# Designing a nanobody against a PA3611 family virulence factor

A glutamine, its amide able both to donate and to accept hydrogen bonds, stood on a target helix where the starting nanobody rested its CDR3 loop. The target was a PA3611 family quorum-sensing-regulated virulence factor from Pseudomonadaceae. All structures and binding outcomes here were computed, and none was measured at the bench.

Target sequence: MHRWLLMLAPALVAAPLQAQSLKDFELRQTLEQVARQSSEGTPRAINENLLDRGYTVEGDELINHIDVQPRHAAKMRDNPALVREQLTRSVCSNQSYRQLLARGATLRYDFKEYESNRPITSERFETADCTGE

Starting nanobody: EVQLLESGGGEVQPGGSLRLSCAASGFTFGDYYMHWYRQAPGKQREWVSTIDDDGDTSYAESVKGRFTISRDNAKNTLYLQMSSLRAEDTAVYYCARAFGEFAIVDVWGQGTLVTVKP

Predicted starting complex, target first:
């Protein structure tokens, strides 16, 4: 009786962790595939001010690395709330991104100044960032 | 549903001209930055031109003086007037949108093929 109850307790704790670990593994594999596919053809100009350097994965974060022309970088540093607002609108209007966020991914944009590599801002988005949309 | 649909591609001789159109639907067209991109066979997709929501324009160096981007907000249509076409302008041309100057392209068209033949 006593040994039987102890074996049930460890199994109950392990089962939720095993299910979460499988979901985490499948998400990680999906993010790595998305990063590889989305990085094809980079570096690629987005416009005269922004250069897409490609995507990487860190844990559950899908990271887009973007180089920025110096004058535009200064505008971004001076307008952080507007940068966040405009990126939020782009992320939350993209159904594929919303599906990744709903699975527990974080979308991250790392902006760095072209040539100097000085950081400008890093913007992270989780599913809660799109609830008002 | 947001949609961008390009048209006006075709075959043209070197030195010739074409006008591309992009019909937009499902969003407030005048609030968006609009872009043209192109992808030549075997090459990466590259930026060609931008027109912002105020009508200000910018161009990749390879097309300056030969291409003109414009928009007609009443018709929800983006245009690319291409002139003095060269063999290296052969590509699939894509319409794209972004919200504001800090945003990334969030919607792409399906593309229209431009072929410059000798």
């Amino acid at each position: 009786m006593h040994r039987w109850l102890l074996m049930l307790a460890p199994a109950l704790v392990a089962a939720p962790l095993q299910a979460q670990s499988l979901k985490d593994f499948e998400l990680r594999q999906t993010l790595e595939q998305v990063a590889r596919q989305s990085s094809e053809g980079t570096p690629r100009a987005i416009n005269e001010n922004l250069l897409d350097r490609g995507y990487t994965v860190e844990g559950d974060e899908l990271i887009n690395h973007i180089d920025v022309q110096p004058r535009h970088a200064a505008k971004m540093r001076d307008n952080p709330a507007l940068v966040r607002e405009q990126l939020t609108r782009s992320v939350c209007s993209n159904q594929s991104y919303r599906q990744l966020l709903a699975r527990g991914a974080t979308l991250r944009y790392d902006f760095k100044e072209y040539e100097s590599n000085r950081p400008i801002t890093s913007e992270r988005f989780e599913t809660a960032d799109c609830t008002g949309e | 549903e947001v949609q961008l649909l390009e048209s006006g591609g075709g075959e043209v001789q070197p030195g010739g001209s074409l006008r591309l159109s992009c019909a937009a639907s499902g969003f407030t067209f005048g609030d968006y930055y609009m872009h043209w991109y192109r992808q030549a066979p075997g090459k990466q997709r590259e930026w060609v031109s931008t027109i912002d929501d105020d009508g200000d324009t910018s161009y990749a160096e390879s097309v300056k003086g030969r291409f003109t981007i414009s928009r007609d907000n009443a018709k929800n249509t983006l245009y690319l007037q291409m002139s003095s076409l060269r063999a290296e302008d052969t590509a699939v041309y894509y319409c794209a949108r972004a919200f504001g100057e800090f945003a990334i392209v969030d919607v792409w068209g399906q593309g229209t093929l431009v072929t410059v033949k000798p």

Residues were numbered sequentially along each chain, without an antibody scheme. That glutamine was the target's Gln86, and the binder's Phe99, Glu101, Phe102 and Ala103 gathered around it. The binder's framework residues Tyr37 and Trp47 met a target strand around Ile46. Each design was made from, and compared with, the best so far, called the parent sequence.

## Asparagine in place of both Ser58 and Ala103

Asparagines at binder positions 58 and 103 gave a far poorer predicted binder. Ser58, in CDR2, had hydrogen-bonded to the target's Glu48, and Ala103 had rested against the target's Gln86. The variant could not be placed reliably, so its contacts offered no explanation.

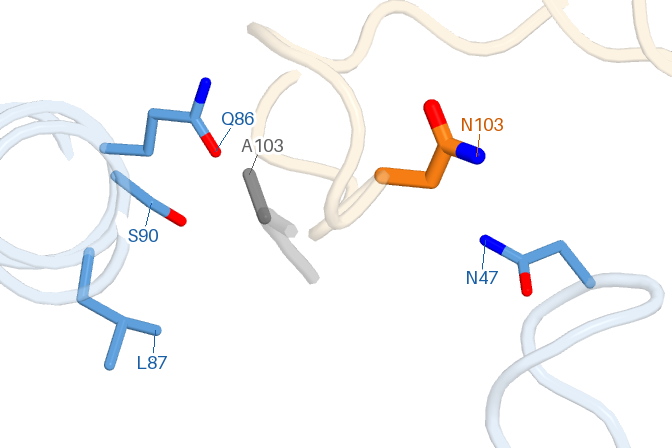
Asparagine in place of Ala103, with the old side chain gray, the new one orange, and target residues Asn47, Gln86, Leu87 and Ser90 blue. Here and below, any dashes link polar atoms that lie close in one sampled model; some don't hold up in repeat predictions, and the text doesn't count them.

## Histidine in place of Phe99, tyrosine in place of Phe102

With His99 and Tyr102 in CDR3, the design was a far better predicted binder and became the parent sequence. Phe99 had leaned on the target's Gln86 and Arg89, whereas histidine lay against Arg89 and Ser90 and hydrogen-bonded to Ser93. Tyr102 kept the target's Met76, Val83 and Gln86, traded Lys75 and Leu82 for Leu50 and Phe111, and hydrogen-bonded to His72.

Elsewhere, the binder's Tyr37 gained contacts along the target strand, while its Glu101 lost a salt bridge to the target's Lys75. Both new rings plausibly helped by adding polar bonds to their packing, though their contributions could not be separated.

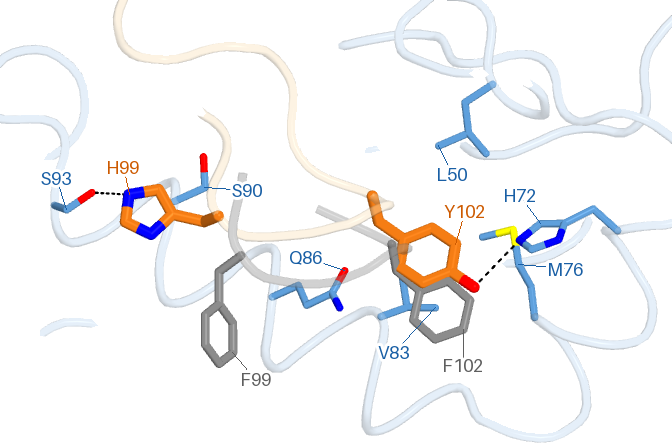
Histidine in place of Phe99 and tyrosine in place of Phe102, with the target's His72, Met76, Gln86 and Ser93.

## Leucine in place of Tyr33, alanine in place of Tyr102

Leu33 and Ala102 together made the nanobody a much poorer predicted binder, with no dependable placement. Tyr33, in CDR1, had made no steady target contact. Losing the well-packed ring at 102 was therefore the likelier cause, although an indirect effect from 33 remained possible.

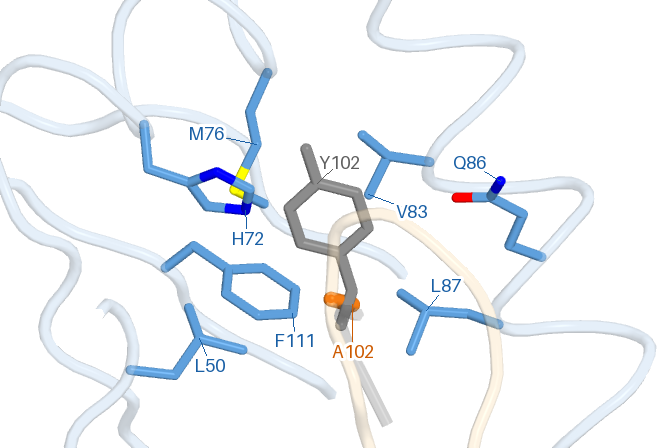
Alanine in place of Tyr102, with the target's Leu50, His72, Met76, Val83 and Phe111.

## Phenylalanine in place of Tyr33, aspartate in place of Tyr102

A far poorer predicted binder came from pairing Phe33 with Asp102. Position 33 still had no steady target contact. Aspartate kept the hydrogen bonds to the target's His72 and Gln86 but no longer packed against Leu50, Gln86 or Phe111. A short, charged side chain probably suited this largely hydrophobic pocket badly, even with those bonds intact.

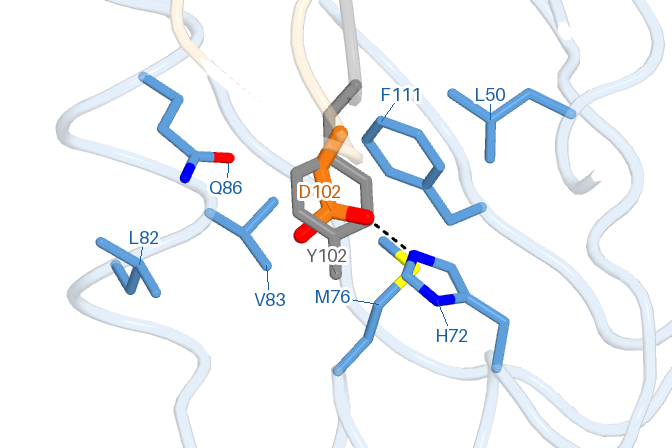
Aspartate in place of Tyr102, with the target's His72, Met76, Val83 and Gln86.

## Valine in place of His99, phenylalanine in place of Tyr102

The design carrying Val99 and Phe102 was a much poorer predicted binder. Neither side chain could form hydrogen bonds, and those to the target's Ser93 and His72 disappeared. Both positions returned to their starting contacts, and the binder's Tyr37 gave up its added hold on the strand.

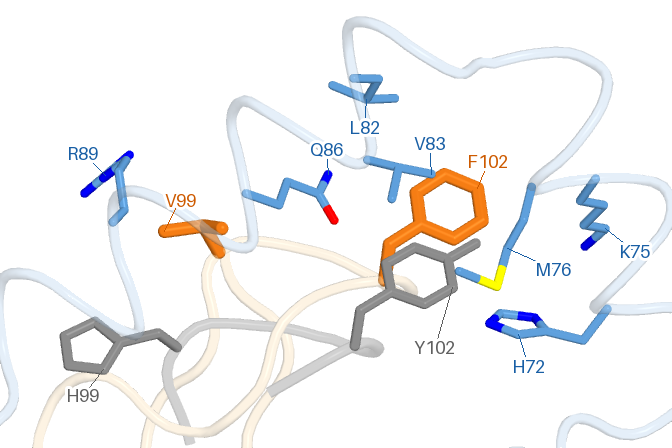
Valine in place of His99 and phenylalanine in place of Tyr102, with the target's His72, Gln86 and Arg89.

## Arginine in place of Asp53, alanine in place of His99

Arg53 with Ala99 yielded a far poorer predicted binder. Position 53, in CDR2, had no steady target contact before or after. Alanine still touched the target's Arg89 but lost Ser90 and the bond to Ser93. That suggested histidine's reach mattered, though the charge reversal at 53 could also have contributed.

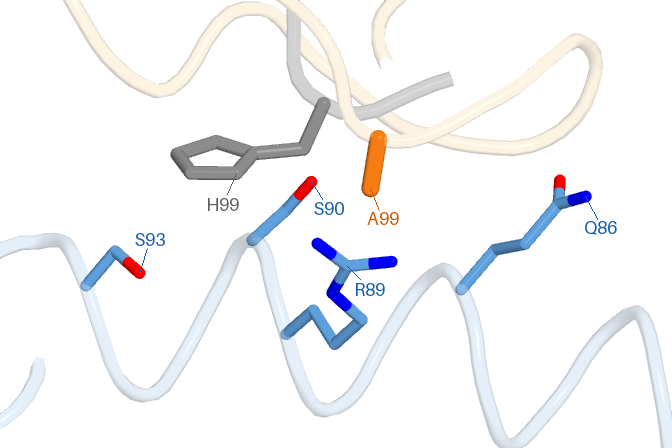
Alanine in place of His99, with the target's Gln86, Arg89, Ser90 and Ser93.

## Histidine in place of Glu101

This single CDR3 substitution produced a better predicted binder, and His101 joined the parent sequence. Its backbone kept the hydrogen bonds to the target's Asn47 and Gln86. Where glutamate had hydrogen-bonded to the target's His72, histidine bonded to Asn47 and Asn49 and nestled against both, along with Leu50 and His72. A polar ring seemed to suit these amides because it offered both a flat surface and hydrogen bonding.

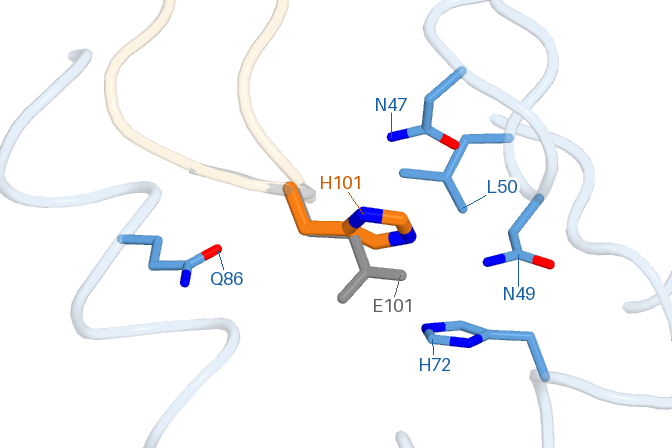
Histidine in place of Glu101, with the target's Asn47, Asn49, Leu50, His72 and Gln86.

## Tyrosine in place of Gly100

Tyr100 left the design a far poorer predicted binder, without a trustworthy docking position. Glycine had only grazed the target's Gln86. Perhaps there was no room for a ring, or CDR3 needed glycine's backbone freedom.

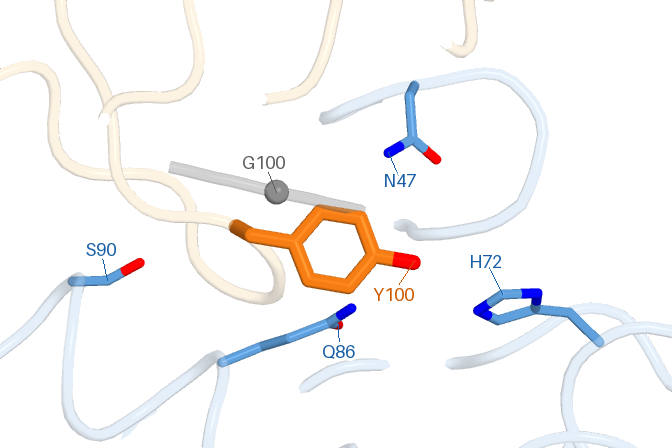
Tyrosine in place of Gly100, with the target's Asn47, His72, Gln86 and Ser90.

## Methionine in place of Tyr102, lysine in place of Ile104

Combining Met102 and Lys104 gave a much poorer predicted binder. Tyr102 had filled its pocket and Ile104 had touched the target's Ile46, but the new complex was too uncertain to read. Methionine lacked both ring and hydroxyl, a possible cause that this pair could not isolate.

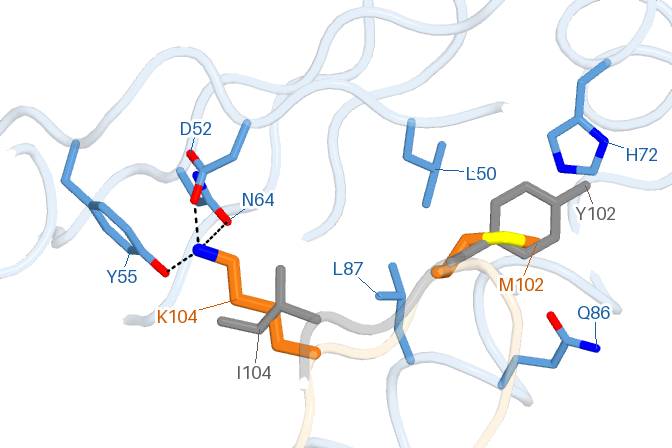
Methionine in place of Tyr102 and lysine in place of Ile104, with the target's Asp52, Tyr55, His72 and Gln86.

## Lysine in place of Ser58, glutamine in place of Tyr102

With Lys58 and Gln102, the nanobody was a far poorer predicted binder and found no reliable seat. Ser58 had lain against the target's Glu48, where a positive charge might seem attractive. Any such benefit may have been outweighed by losing the ring at 102.

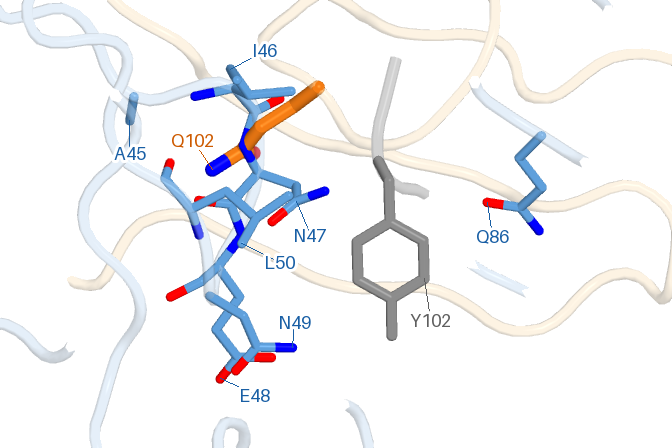
Glutamine in place of Tyr102, with the variant laid onto the earlier design's pose and the target's Asn47, Leu50 and Gln86 drawn.

## Aspartate in place of Ser58

On its own, Asp58 made a poorer predicted binder. Like serine it touched the target's Glu48, but it brought negative charges close together, making repulsion the natural inference. The binder's His101 also lost contact with the target's His72.

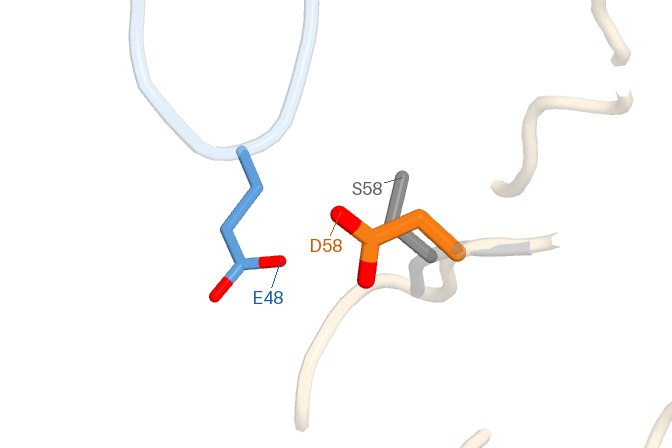
Aspartate in place of Ser58, with the target's Glu48.

## Glutamine in place of His99, valine in place of Ile104

The design with Gln99 and Val104 was a poorer predicted binder. Glutamine preserved the packing and the hydrogen bond to the target's Ser93, though a backbone bond to Arg89 went missing. Valine still met the target's Ile46, while the binder's Arg45 lost its backbone bond to the target's Arg44. Retaining the Ser93 bond may have limited the damage.

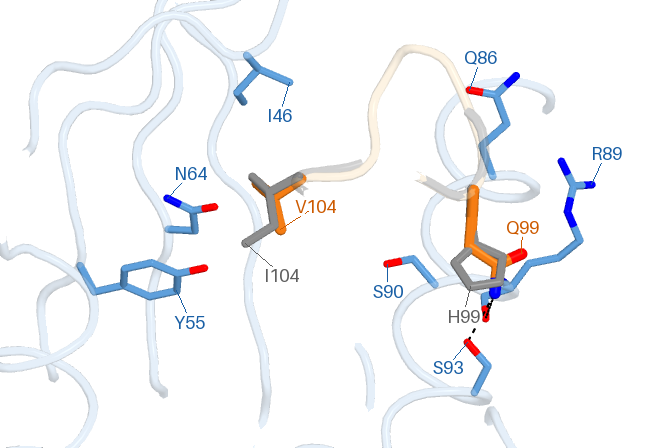
Glutamine in place of His99 and valine in place of Ile104, with the target's Ile46, Arg89, Ser90 and Ser93.

## Tryptophan in place of Tyr102, methionine in place of Ile104

Trp102 alongside Met104 resulted in a far poorer predicted binder, with no credible arrangement on the target. The larger ring may have overfilled tyrosine's pocket, although the substitution beside the target's Ile46 could have shared the blame.

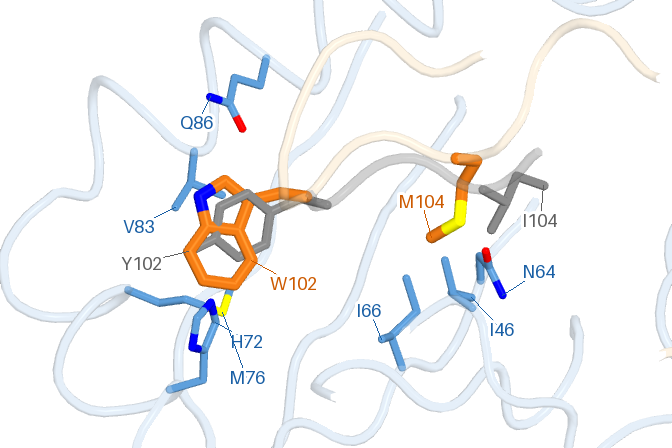
Tryptophan in place of Tyr102 and methionine in place of Ile104, with the target's Ile46, His72, Met76 and Val83.

## Valine in place of His35, glutamine in place of Thr50

Val35 in CDR1 and Gln50 in CDR2 made a much poorer predicted binder. The original residues had merely brushed the target strand around Ile46. Yet the binder's Tyr37, Arg45 and Ser58 lost contacts with the target's Ala45, Arg44 and Glu48, respectively. One or both original residues probably helped seat this face of the nanobody.

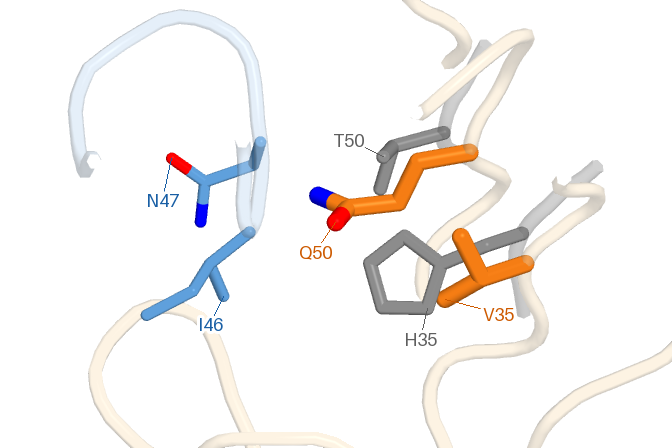
Valine in place of His35 and glutamine in place of Thr50, with the target's Ile46 and Asn47.

## Lysine in place of Ile104, proline in place of Val105

A better predicted binder emerged from Lys104 with Pro105, and both entered the parent sequence. Lysine kept isoleucine's contact with the target's Ile46 and added a salt bridge to Asp52 and hydrogen bonds to Tyr55 and Asn64. Its hydrocarbon stem apparently supplied the packing while its charged tip reached polar partners.

Neither residue at 105 steadily touched the target, but proline may have stiffened the loop, so the credit belonged to the pair. In hindsight, Met102 was the likelier problem in the earlier design containing Lys104.

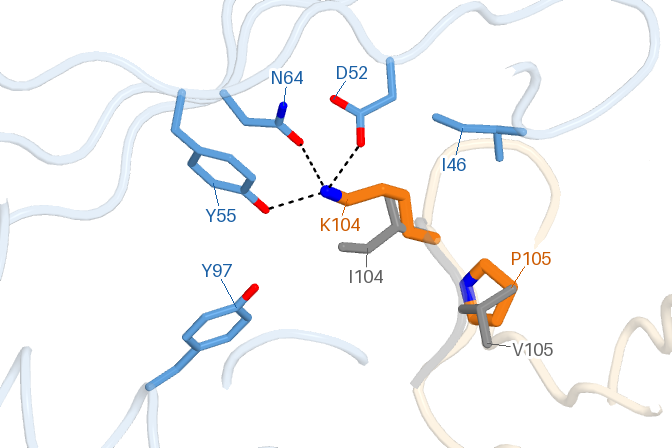
Lysine in place of Ile104 and proline in place of Val105, with the target's Ile46, Asp52, Tyr55 and Asn64.

## Phenylalanine in place of Tyr102, threonine in place of Lys104

Phe102 and Thr104 gave a far poorer predicted binder. Phenylalanine stayed in the pocket but lost the hydrogen bond to the target's His72. Threonine touched only the target's Ile46, giving up the network with Asp52, Tyr55 and Asn64. Either loss could have accounted for the drop.

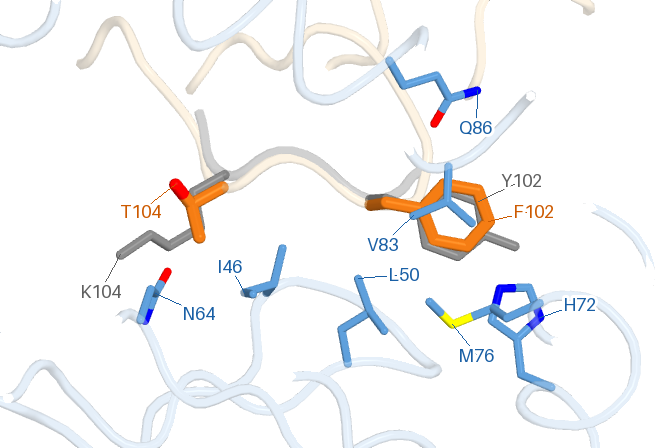
Phenylalanine in place of Tyr102 and threonine in place of Lys104, with the target's Ile46, Asn64, His72 and Met76.

## Phenylalanine in place of both His99 and Tyr102

Restoring the starting phenylalanines at 99 and 102 made the design a much poorer predicted binder. Both rings still packed against the target's helices, but the hydrogen bonds to its Ser93 and His72 were gone. The binder's His101 also lost its side-chain hold on the target's Asn47. Packing alone seemed insufficient here.

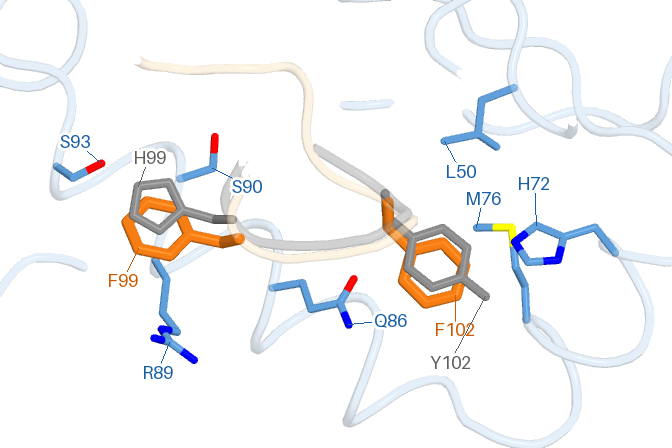
Phenylalanine in place of His99 and Tyr102, with the target's His72, Gln86, Arg89 and Ser93.

## What the target wanted from a binder

The best design carried His99, His101, Tyr102, Lys104 and Pro105. It was a far better predicted binder than the start, with a confidently modelled interface.

Final sequence: EVQLLESGGGEVQPGGSLRLSCAASGFTFGDYYMHWYRQAPGKQREWVSTIDDDGDTSYAESVKGRFTISRDNAKNTLYLQMSSLRAEDTAVYYCARAHGHYAKPDVWGQGTLVTVKP

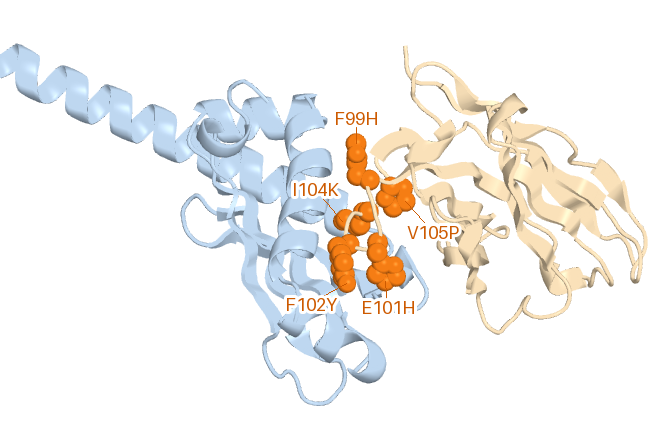
The whole final complex, with the target pale blue, the binder pale orange and the side chains that differ from the start as orange spheres.

The predictions favored CDR3 side chains that combined packing with a polar bond. Tyrosine at 102 sat among the target's Met76, Val83 and Phe111 while bonding to His72. Histidine at 99 reached the target's Ser93, and histidine at 101 its Asn47 and Asn49. Lysine at 104, accompanied by proline at 105, paired with the target's Asp52. The loop's backbone held the target's Gln86, while the binder's Tyr37, Arg45 and Trp47 held the strand.

The predictions disfavored a bulky ring at binder position 100, a negative charge at 58, and replacing His35 and Thr50 together, so even lightly touching residues deserved care. Every design that gave up His99 or Tyr102 was also a poorer predicted binder, although each carried a second substitution.